# Antibody recognition of UPF0145 protein BC_1012

The target was UPF0145 protein BC_1012 from *Bacillus cereus*.

Target sequence: MIVTTTSGIQGKEIIEYIDIVNGEAIMGANIVRDLFASVRDVVGGRAGSYESKLKEARDIAMDEMKELAKQKGANAIVGVDVDYEVVRDGMLMVAVSGTAVRI

Starting antibody Fv, with heavy (HC) and light (LC) chains each numbered sequentially: VH: QVQLVQSGAEVKKPGSSVKVSCKASGGKFDGYSISWVRQAPGQGLEYLGEVDMSSGLTNYNKKFKGRVTITADKSTSTAYMELSSLRSEDTAVYYCARGYSIGGYPWRGFEYWGQGTMVTVSS VL: DVVMTQSPLSLPVTLGQPASISCRSSQSLVPDRGFGFLNWFQQRPGQSPRRLIYKTSIRDSGVPDRFSGSGSGTDFTLKISRVEAEDVGVYYCMQNFQEGPTFGQGTKLEIK

Predicted complex (target, then binder):
């Protein structure tokens, strides 16, 4: 499935606009605390651990959005956006959205 | 595909301890927790606690805090639940369950379940 | 603790007819932004629980589209549009927004 931040896909016509699709993942308080501790770590691990967990949250959210699009009969998602929002103290939401289409 | 395989049924005497294992395999993402849920005969589901398999951080239902110990062996992808000072009311099927966890909280619920381990506590 | 209250506790249904199960929480499961932290499980006789729905309304892979979830705040509903024989079992709601998940009492669905 093609997933893009652009509103279209070069060389492909959008045959059908199906629906808005979303995905969300939550990073808990333990991750936030661990990330701050990692930033102080001069030797190894600090940037990689933080980036790895943030990437995992994005990947989980993206997979959820793709599965929803697939269930709706789409073969592509355009206009994808990624947002980071505090849901409550100690909970950071990674939210992705896009438009499920057929090309 | 995710699989959770639990250790076999156990018969225990009051006052003893039981340790149940749960081996996880498969799956796309590294961030998960193994949670423990029990079901007494003819009764509903009751959460005991969990362990984040990557960090080893735990959370416990405060009803069981002090009697339950949950641990992780990351090298074998196995979680363990130990319940001490057993009573007859601890007779139940003990399930492990897996859900996505980033920061030690299973925010998407229990997506995959083990087969259950019957623990019988009788004199 | 967040108390989850299901109704009805026993639900006899005619094959092919709709069924509806209510779940109420003692506290809101929906933050200012995001989704409702409410899940539905099915336990067929003699089997482990199986998740049907998470985030209030998202069906798990392989769950038939006759199952749907809805709700907000403290009130949530699982609907089965046409009950089939394989739907016999106990249905549980569960919240996972507050410290430690809590389950409803269960709703036993039977074919009458």
């Amino acid at each position: 499935m093609i997933v893009t931040t652009t509103s279209g896909i070069q060389g492909k016509e959008i045959i059908e606009y199906i629906d808005i699709v979303n995905g969300e993942a939550i990073m808990g308080a333990n991750i936030v605390r661990d990330l701050f501790a990692s930033v102080r770590d001069v030797v190894g691990g600090r940037a990689g651990s933080y980036e790895s967990k943030l990437k995992e949250a994005r990947d989980i959210a993206m997979d959820e959005m793709k599965e929803l699009a697939k269930q709706k009969g789409a073969n592509a998602i355009v206009g994808v956006d990624v947002d980071y929002e505090v849901v409550r103290d100690g909970m950071l939401m990674v939210a992705v959205s896009g438009t499920a289409v057929r090309i | 595909q995710v699989q959770l395989v639990q250790s076999g049924a156990e018969v225990k005497k009051p006052g003893s301890s039981v340790k149940v294992s749960c081996k996880a395999s498969g799956g796309k993402f590294d961030g998960y927790s193994i949670s423990w849920v029990r079901q007494a005969p003819g009764q509903g589901l009751e959460y005991l606690g969990e362990v984040d398999m990557s960090s080893g951080l735990t959370n416990y239902n405060k009803k069981f805090k002090g009697r339950v110990t949950i641990t992780a062996d990351k090298s074998t992808s196995t979680a363990y639940m130990e319940l001490s000072s057993l009573r007859s009311e601890d007779t139940a099927v003990y399930y492990c369950a897996r859900g996505y966890s980033i920061g030690g909280y299973p925010w998407r619920g229990f997506e995959y379940w083990g087969q259950g381990t019957m623990v019988t506590v009788s004199s | 603790d967040v108390v989850m209250t299901q109704s009805p506790l026993s639900l006899p249904v005619t094959l092919g007819q709709p069924a509806s199960i209510s779940c109420r929480s003692s506290q809101s499961l929906v933050p200012d932004r995001g989704f409702g932290f409410l899940n539905w499980f099915q336990q067929r006789p003699g089997q482990s629980p199986r998740r049907l729905i998470y985030k209030t309304s998202i069906r798990d892979s392989g769950v038939p589209d006759r199952f749907s979830g809805s709700g907000s705040g403290t009130d949530f509903t699982l609907k089965i549009s046409r009950v089939e024989a394989e739907d016999v079992g106990v249905y549980y709601c569960m919240q996972n927004f507050q410290e430690g998940p809590t389950f409803g009492q269960g709703t036993k669905l039977e074919i009458k």

All structures and outcomes here were computed, not measured.

## Variant 1

Together, HC F29→Y, I102→V and R108→Q and LC P31→N were expected to make binding neither stronger nor weaker. HC V102 preserved the isoleucine's packing against target M27 and its main-chain hydrogen bond with G28. New hydrogen bonds, from HC Y29 to target D63 and HC Q108 to target E64, may have offset contacts lost by LC 31 and HC W107. The starting design remained the parent sequence.

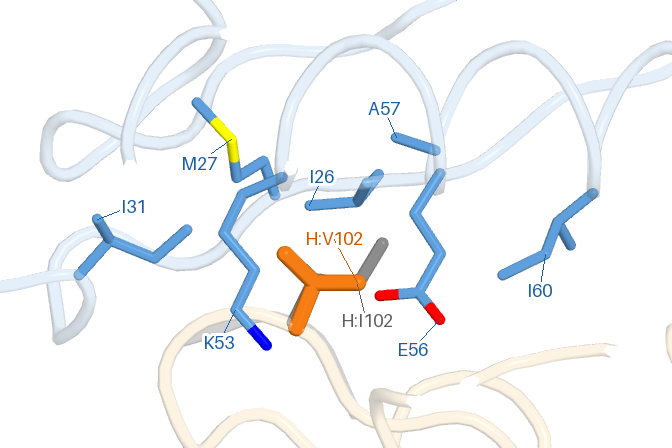
HC I102→V (old side chain gray, new orange) is shown with target M27, K53 and A57 (blue). Throughout, dashed lines are the polar contacts of just the one model drawn; the description keeps to bonds found in a majority of the models.

## Variant 2

Upon HC D30→S and G31→S and LC D32→F, the complex was predicted to form more readily. Both serines hydrogen-bonded to target E56, which the aspartate had scarcely reached, and HC S31 also bonded to target K53. LC F32 settled against target M93, where the aspartate had made no lasting contact. Small hydroxyl groups plausibly suited the charged helix, although no substitution was tested alone. This became the parent sequence.

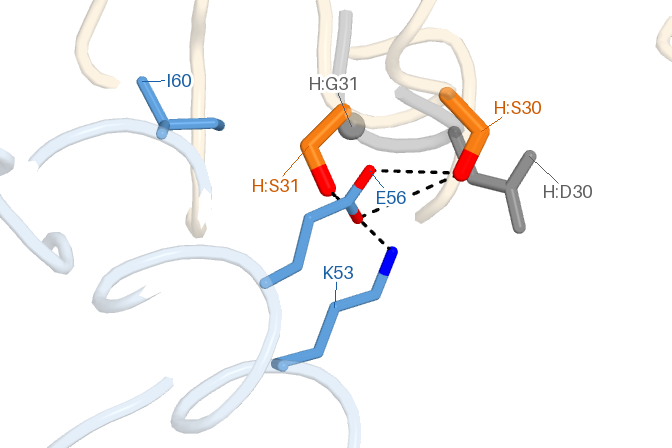
HC D30→S and G31→S are shown with target K53, E56 and I60.

## Variant 3

The variant with HC S30→D and Y100→D and LC Q98→S was judged worse than the parent sequence in predicted binding, and was dropped. HC D30 kept only the backbone hydrogen bond to target E56. HC D100 put a carboxylate against target I60 in place of an aromatic ring, probably a poor match for that nonpolar surface. LC 98 stayed peripheral.

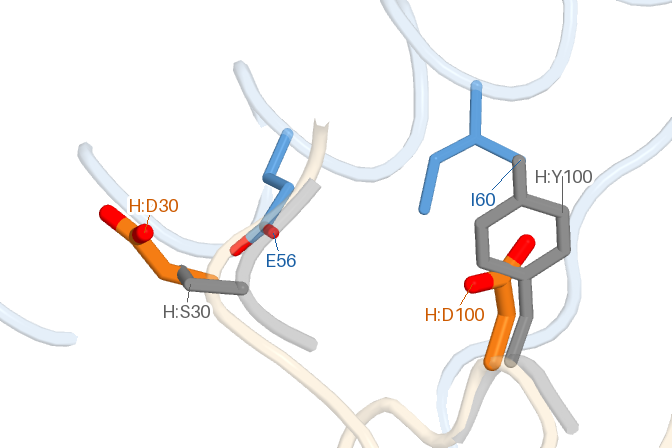
HC S30→D and Y100→D are shown with target E56 and I60.

## Variant 4

Relative to the parent sequence, HC I102→V, Y105→P and R108→Q with LC F32→K weakened the modelled interaction. Proline gave up the tyrosine's packing against target I26 and M91, and lysine lost the phenylalanine's contact with M93. The salt bridge from HC 108 to target E64 became a hydrogen bond. Any of these losses could have contributed, and the set was discarded.

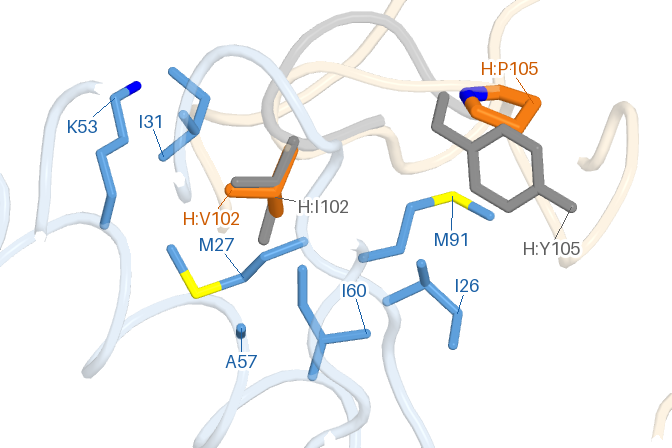
HC I102→V and Y105→P are shown with target I26, M27 and M91.

## Variant 5

For HC I102→F, the computed verdict was neutral for binding. The ring kept the contacts with target M27, A57 and G28 and extended to E56 and I60. The site evidently had room for a larger hydrophobic group without rewarding it, and isoleucine stayed.

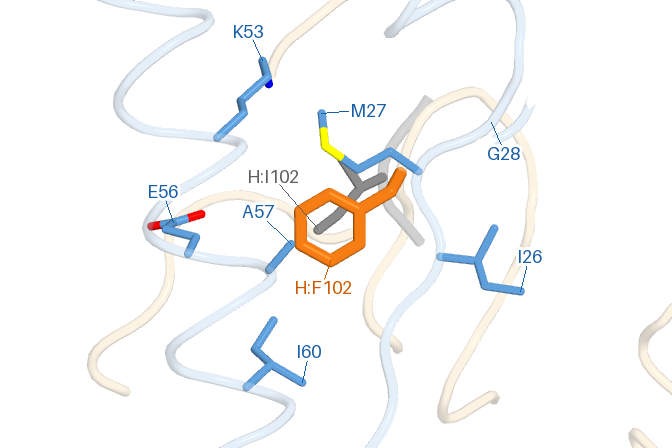
HC I102→F is shown with target M27, G28, E56, A57 and I60.

## Variant 6

There was reason to expect that LC F97→E made binding stronger, and it entered the parent sequence. The phenylalanine had rested against target R88, whereas the glutamate found no persistent partner, not even that arginine. Elsewhere, LC R59 gained packing against target Q71, but the contacts did not clearly explain the improvement.

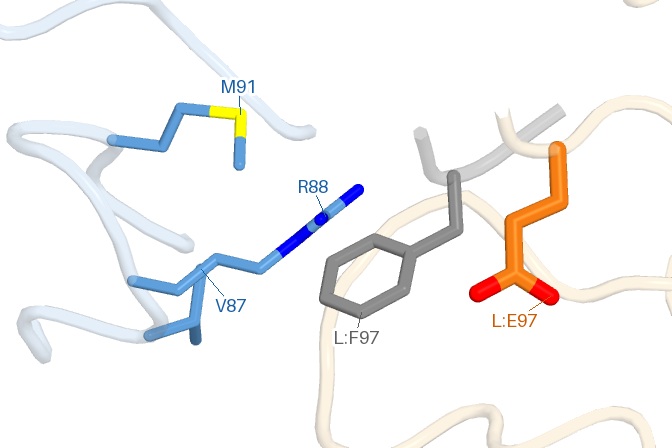
LC F97→E is shown with target V87, R88 and M91.

## Variant 7

Upon HC S31→R and LC Y54→F and R59→H, the complex was predicted to form far less readily, and the set was rejected. In the parent sequence, HC S31 had hydrogen-bonded to target K53 and E56, LC Y54 to target E64, and the LC R59 backbone to target Q71. The variant could not be placed reliably on the target, so disruption of these bonds was only a possible cause.

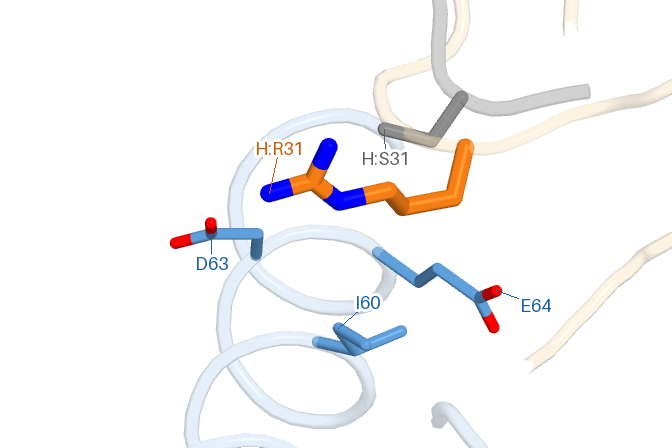
HC S31→R is shown with target I60, D63 and E64, the old binder superimposed on the new pose.

## Variant 8

The variant with HC Y105→F and LC P31→Y, F35→I and E97→L was judged equivalent in predicted binding. HC F105 added target I26 to the existing M91 contact. LC Y31, at a previously unengaged position, reached target I26, V87 and R88, and LC I35 met target E24. The antibody shifted, however, and the extra packing brought no net gain. The parent sequence stood.

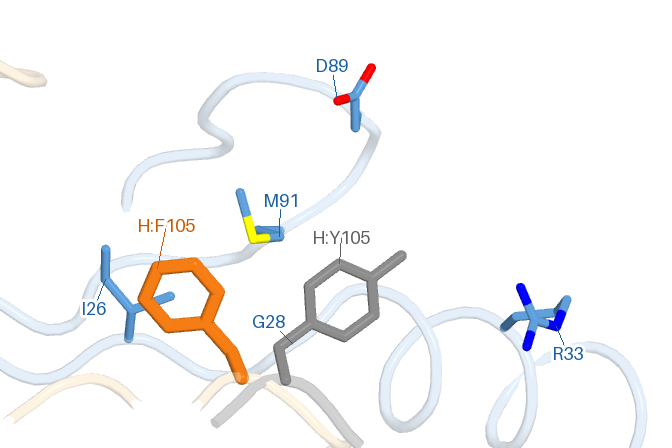
HC Y105→F is shown with target I26, G28 and M91.

## Variant 9

Relative to the parent sequence, HC I102→L and Y105→H with LC G100→P made the predicted interaction weaker and were not kept. Leucine exchanged target A57 for I31, histidine touched I26 as well as M91, and LC 100 remained out of contact. The contacts offered no clear cause, though a more polar ring or a stiffened loop might have mattered.

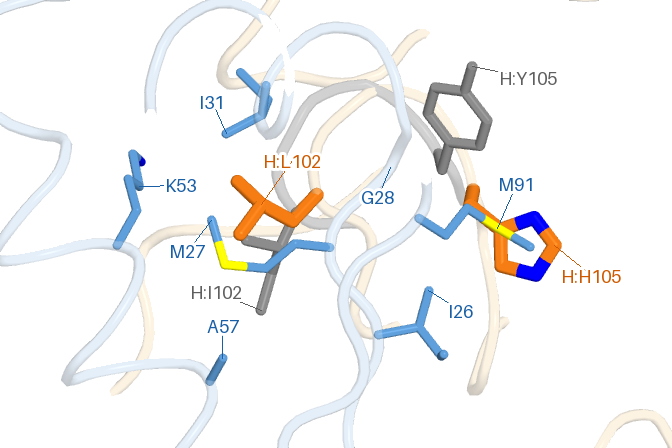
HC I102→L and Y105→H are shown with target I26, M27, I31 and M91.

## Variant 10

For LC F35→Y, the computed verdict was probably destabilizing for binding, so the parent sequence stood. The phenylalanine had only grazed target R88. The tyrosine lay against target M91 while HC Y105 lost that contact, suggesting that the two rings competed for one methionine.

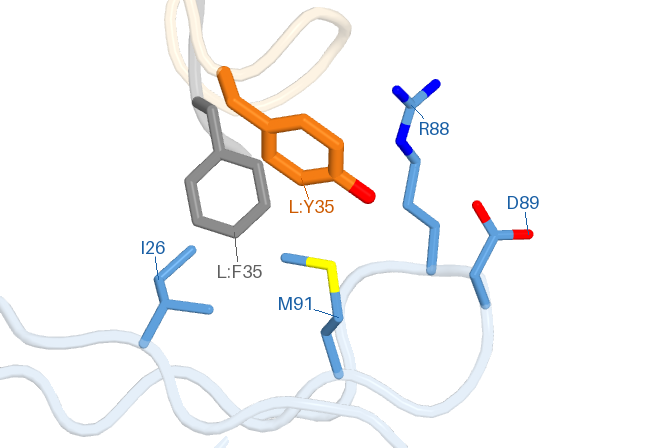
LC F35→Y is shown with target I26, R88 and M91.

## Variant 11

HC F29→Y and Y100→D with LC F35→I and G36→L were expected to weaken binding and were set aside. HC Y29 added a hydrogen bond to target D63, and LC I35 reached target E24. HC D100, however, lost the tyrosine's packing against target A25 and I60 and its bond to the I26 backbone. As in variant 3, suspicion fell on a charge facing nonpolar residues.

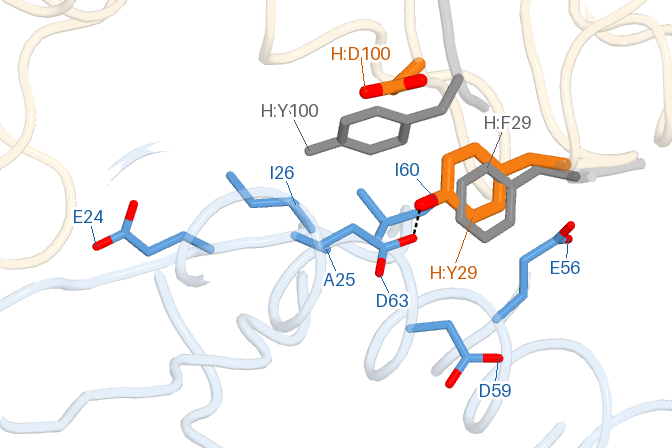
HC F29→Y and Y100→D are shown with target A25, I26, I60 and D63.

## Variant 12

Upon HC F29→R and LC R33→Q, I58→A and S61→A, the modelled complex formed slightly less readily. HC R29 made a salt bridge with target D63, but HC K28 lost its own, so one ion pair apparently just replaced another. Shortening LC I58 removed packing against target E64 and L68, perhaps outweighing the new contacts of LC Q33 and A61. None was retained.

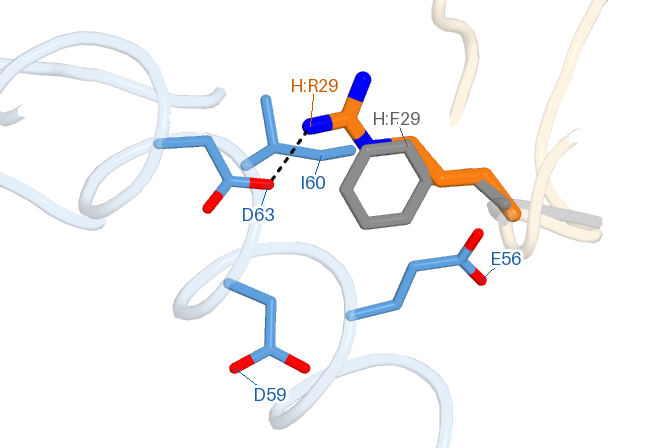
HC F29→R is shown with target E56, D59, I60 and D63.

## Variant 13

The HC Y100→I variant was judged equivalent in predicted binding, and tyrosine stayed. Isoleucine still covered target I60 but lost A25 and the hydrogen bond to the I26 backbone. Nonpolar contact with I60 therefore seemed more important than that bond, although new contacts from HC W107 and R108 may have compensated.

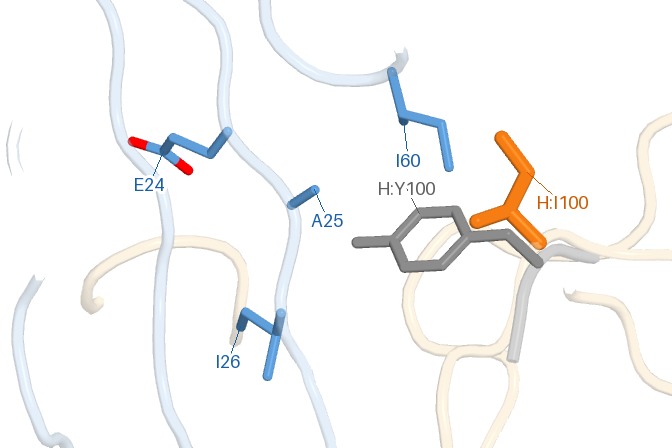
HC Y100→I is shown with target A25, I26 and I60.

## Variant 14

Relative to the parent sequence, HC S33→A, S55→W and Y105→F with LC F35→I made the predicted interaction slightly stronger, and all were carried forward. HC F105 lay against target I26, M27 and M91, where tyrosine had engaged only M91. The other new residues made little or no contact. Better hydrophobic coverage was a plausible cause, but HC F105 and LC I35 had also appeared in the neutral variant 8.

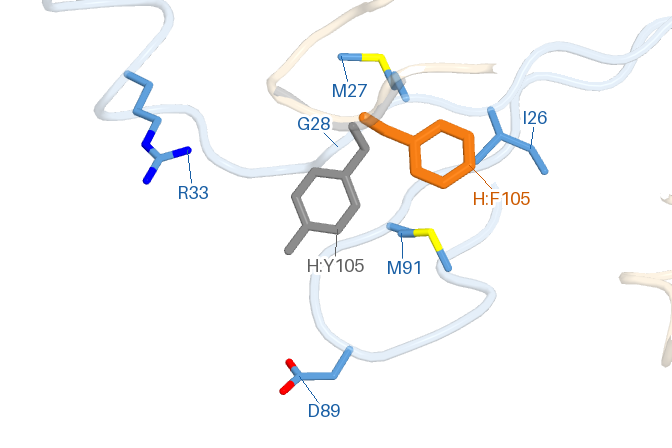
HC Y105→F is shown with target I26, M27 and M91.

## Variant 15

For HC S30→R and F105→L with LC R33→Q and K55→H, the computed verdict was strongly destabilizing for binding. HC L105 lost the ring's hydrophobic contacts, and LC H55 offered a hydrogen bond to target E64 in place of salt bridges to E24 and E64. The antibody shifted, and HC R30 paired with target D63 as HC K28 let go. Losing both nonpolar and ionic anchors probably accounted for the decline, and the set was rejected.

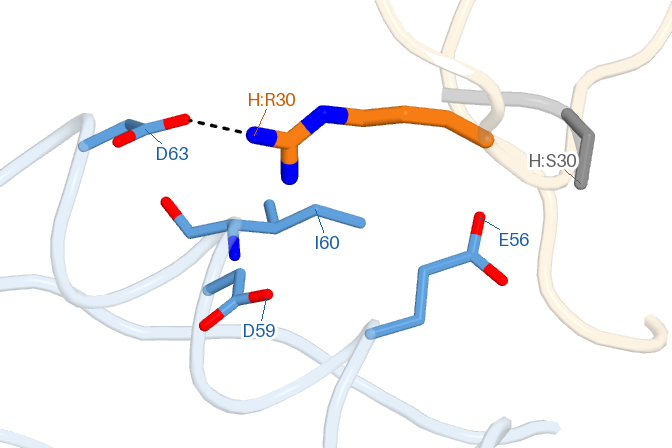
HC S30→R is shown with target E56, I60 and D63.

## Variant 16

HC S30→D, Y100→W and I102→V were expected to leave binding about unchanged and were not adopted. Tryptophan kept the packing against target A25 and I60 and extended to E56 and A57, while valine gave up A57. The larger ring may have balanced repulsion between HC D30 and target E56.

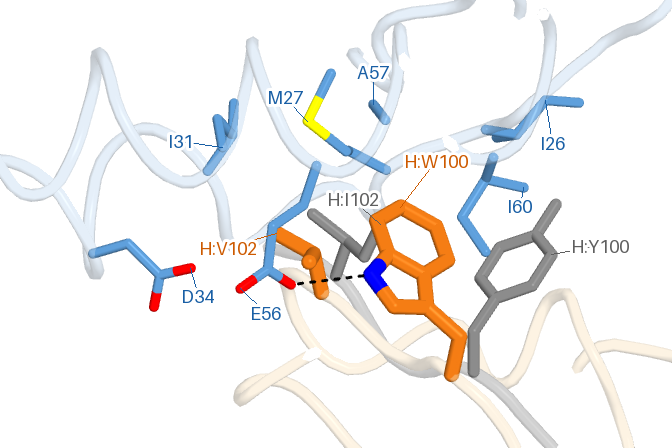
HC Y100→W and I102→V are shown with target M27, E56, A57 and I60.

## What the target wants from a binder

Variant 14 was the best design overall, with predicted binding far better than the starting design's and an interface modelled with moderate confidence. It carried HC D30→S, G31→S, S33→A, S55→W and Y105→F, and LC D32→F, F35→I and F97→E.

Final sequence: VH: QVQLVQSGAEVKKPGSSVKVSCKASGGKFSSYAISWVRQAPGQGLEYLGEVDMSWGLTNYNKKFKGRVTITADKSTSTAYMELSSLRSEDTAVYYCARGYSIGGFPWRGFEYWGQGTMVTVSS VL: DVVMTQSPLSLPVTLGQPASISCRSSQSLVPFRGIGFLNWFQQRPGQSPRRLIYKTSIRDSGVPDRFSGSGSGTDFTLKISRVEAEDVGVYYCMQNEQEGPTFGQGTKLEIK

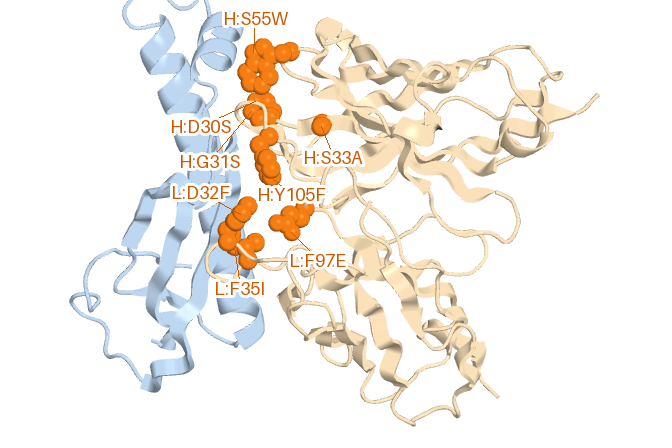
The final complex is shown with the target pale blue, the binder pale orange and side chains differing from the start as orange spheres.

The predictions favored a hydrophobic HC CDR3 over the target's A25–G28 strand and nearby I60 and M91. HC 100 accepted tyrosine, isoleucine or tryptophan. HC 102 accepted isoleucine, valine or phenylalanine, each keeping the main-chain bond to target G28. At HC 105, phenylalanine or tyrosine fared best.

Around this core, they favored serines at HC 30 and 31 beside target K53 and E56, HC F29 against the same helix, and HC K28 paired with target D63. LC K55 bridged target E24 and E64, flanked by LC Y54, I58 and R59. Glutamate was preferred to phenylalanine at LC 97, for unclear reasons.

The predictions disfavored aspartate at HC 100, proline, histidine or leucine at HC 105, arginine at HC 29–31, and replacement of LC Y54 or K55, although all of this evidence came from combined substitutions. Tyrosine at LC 35 was probably unfavorable on its own.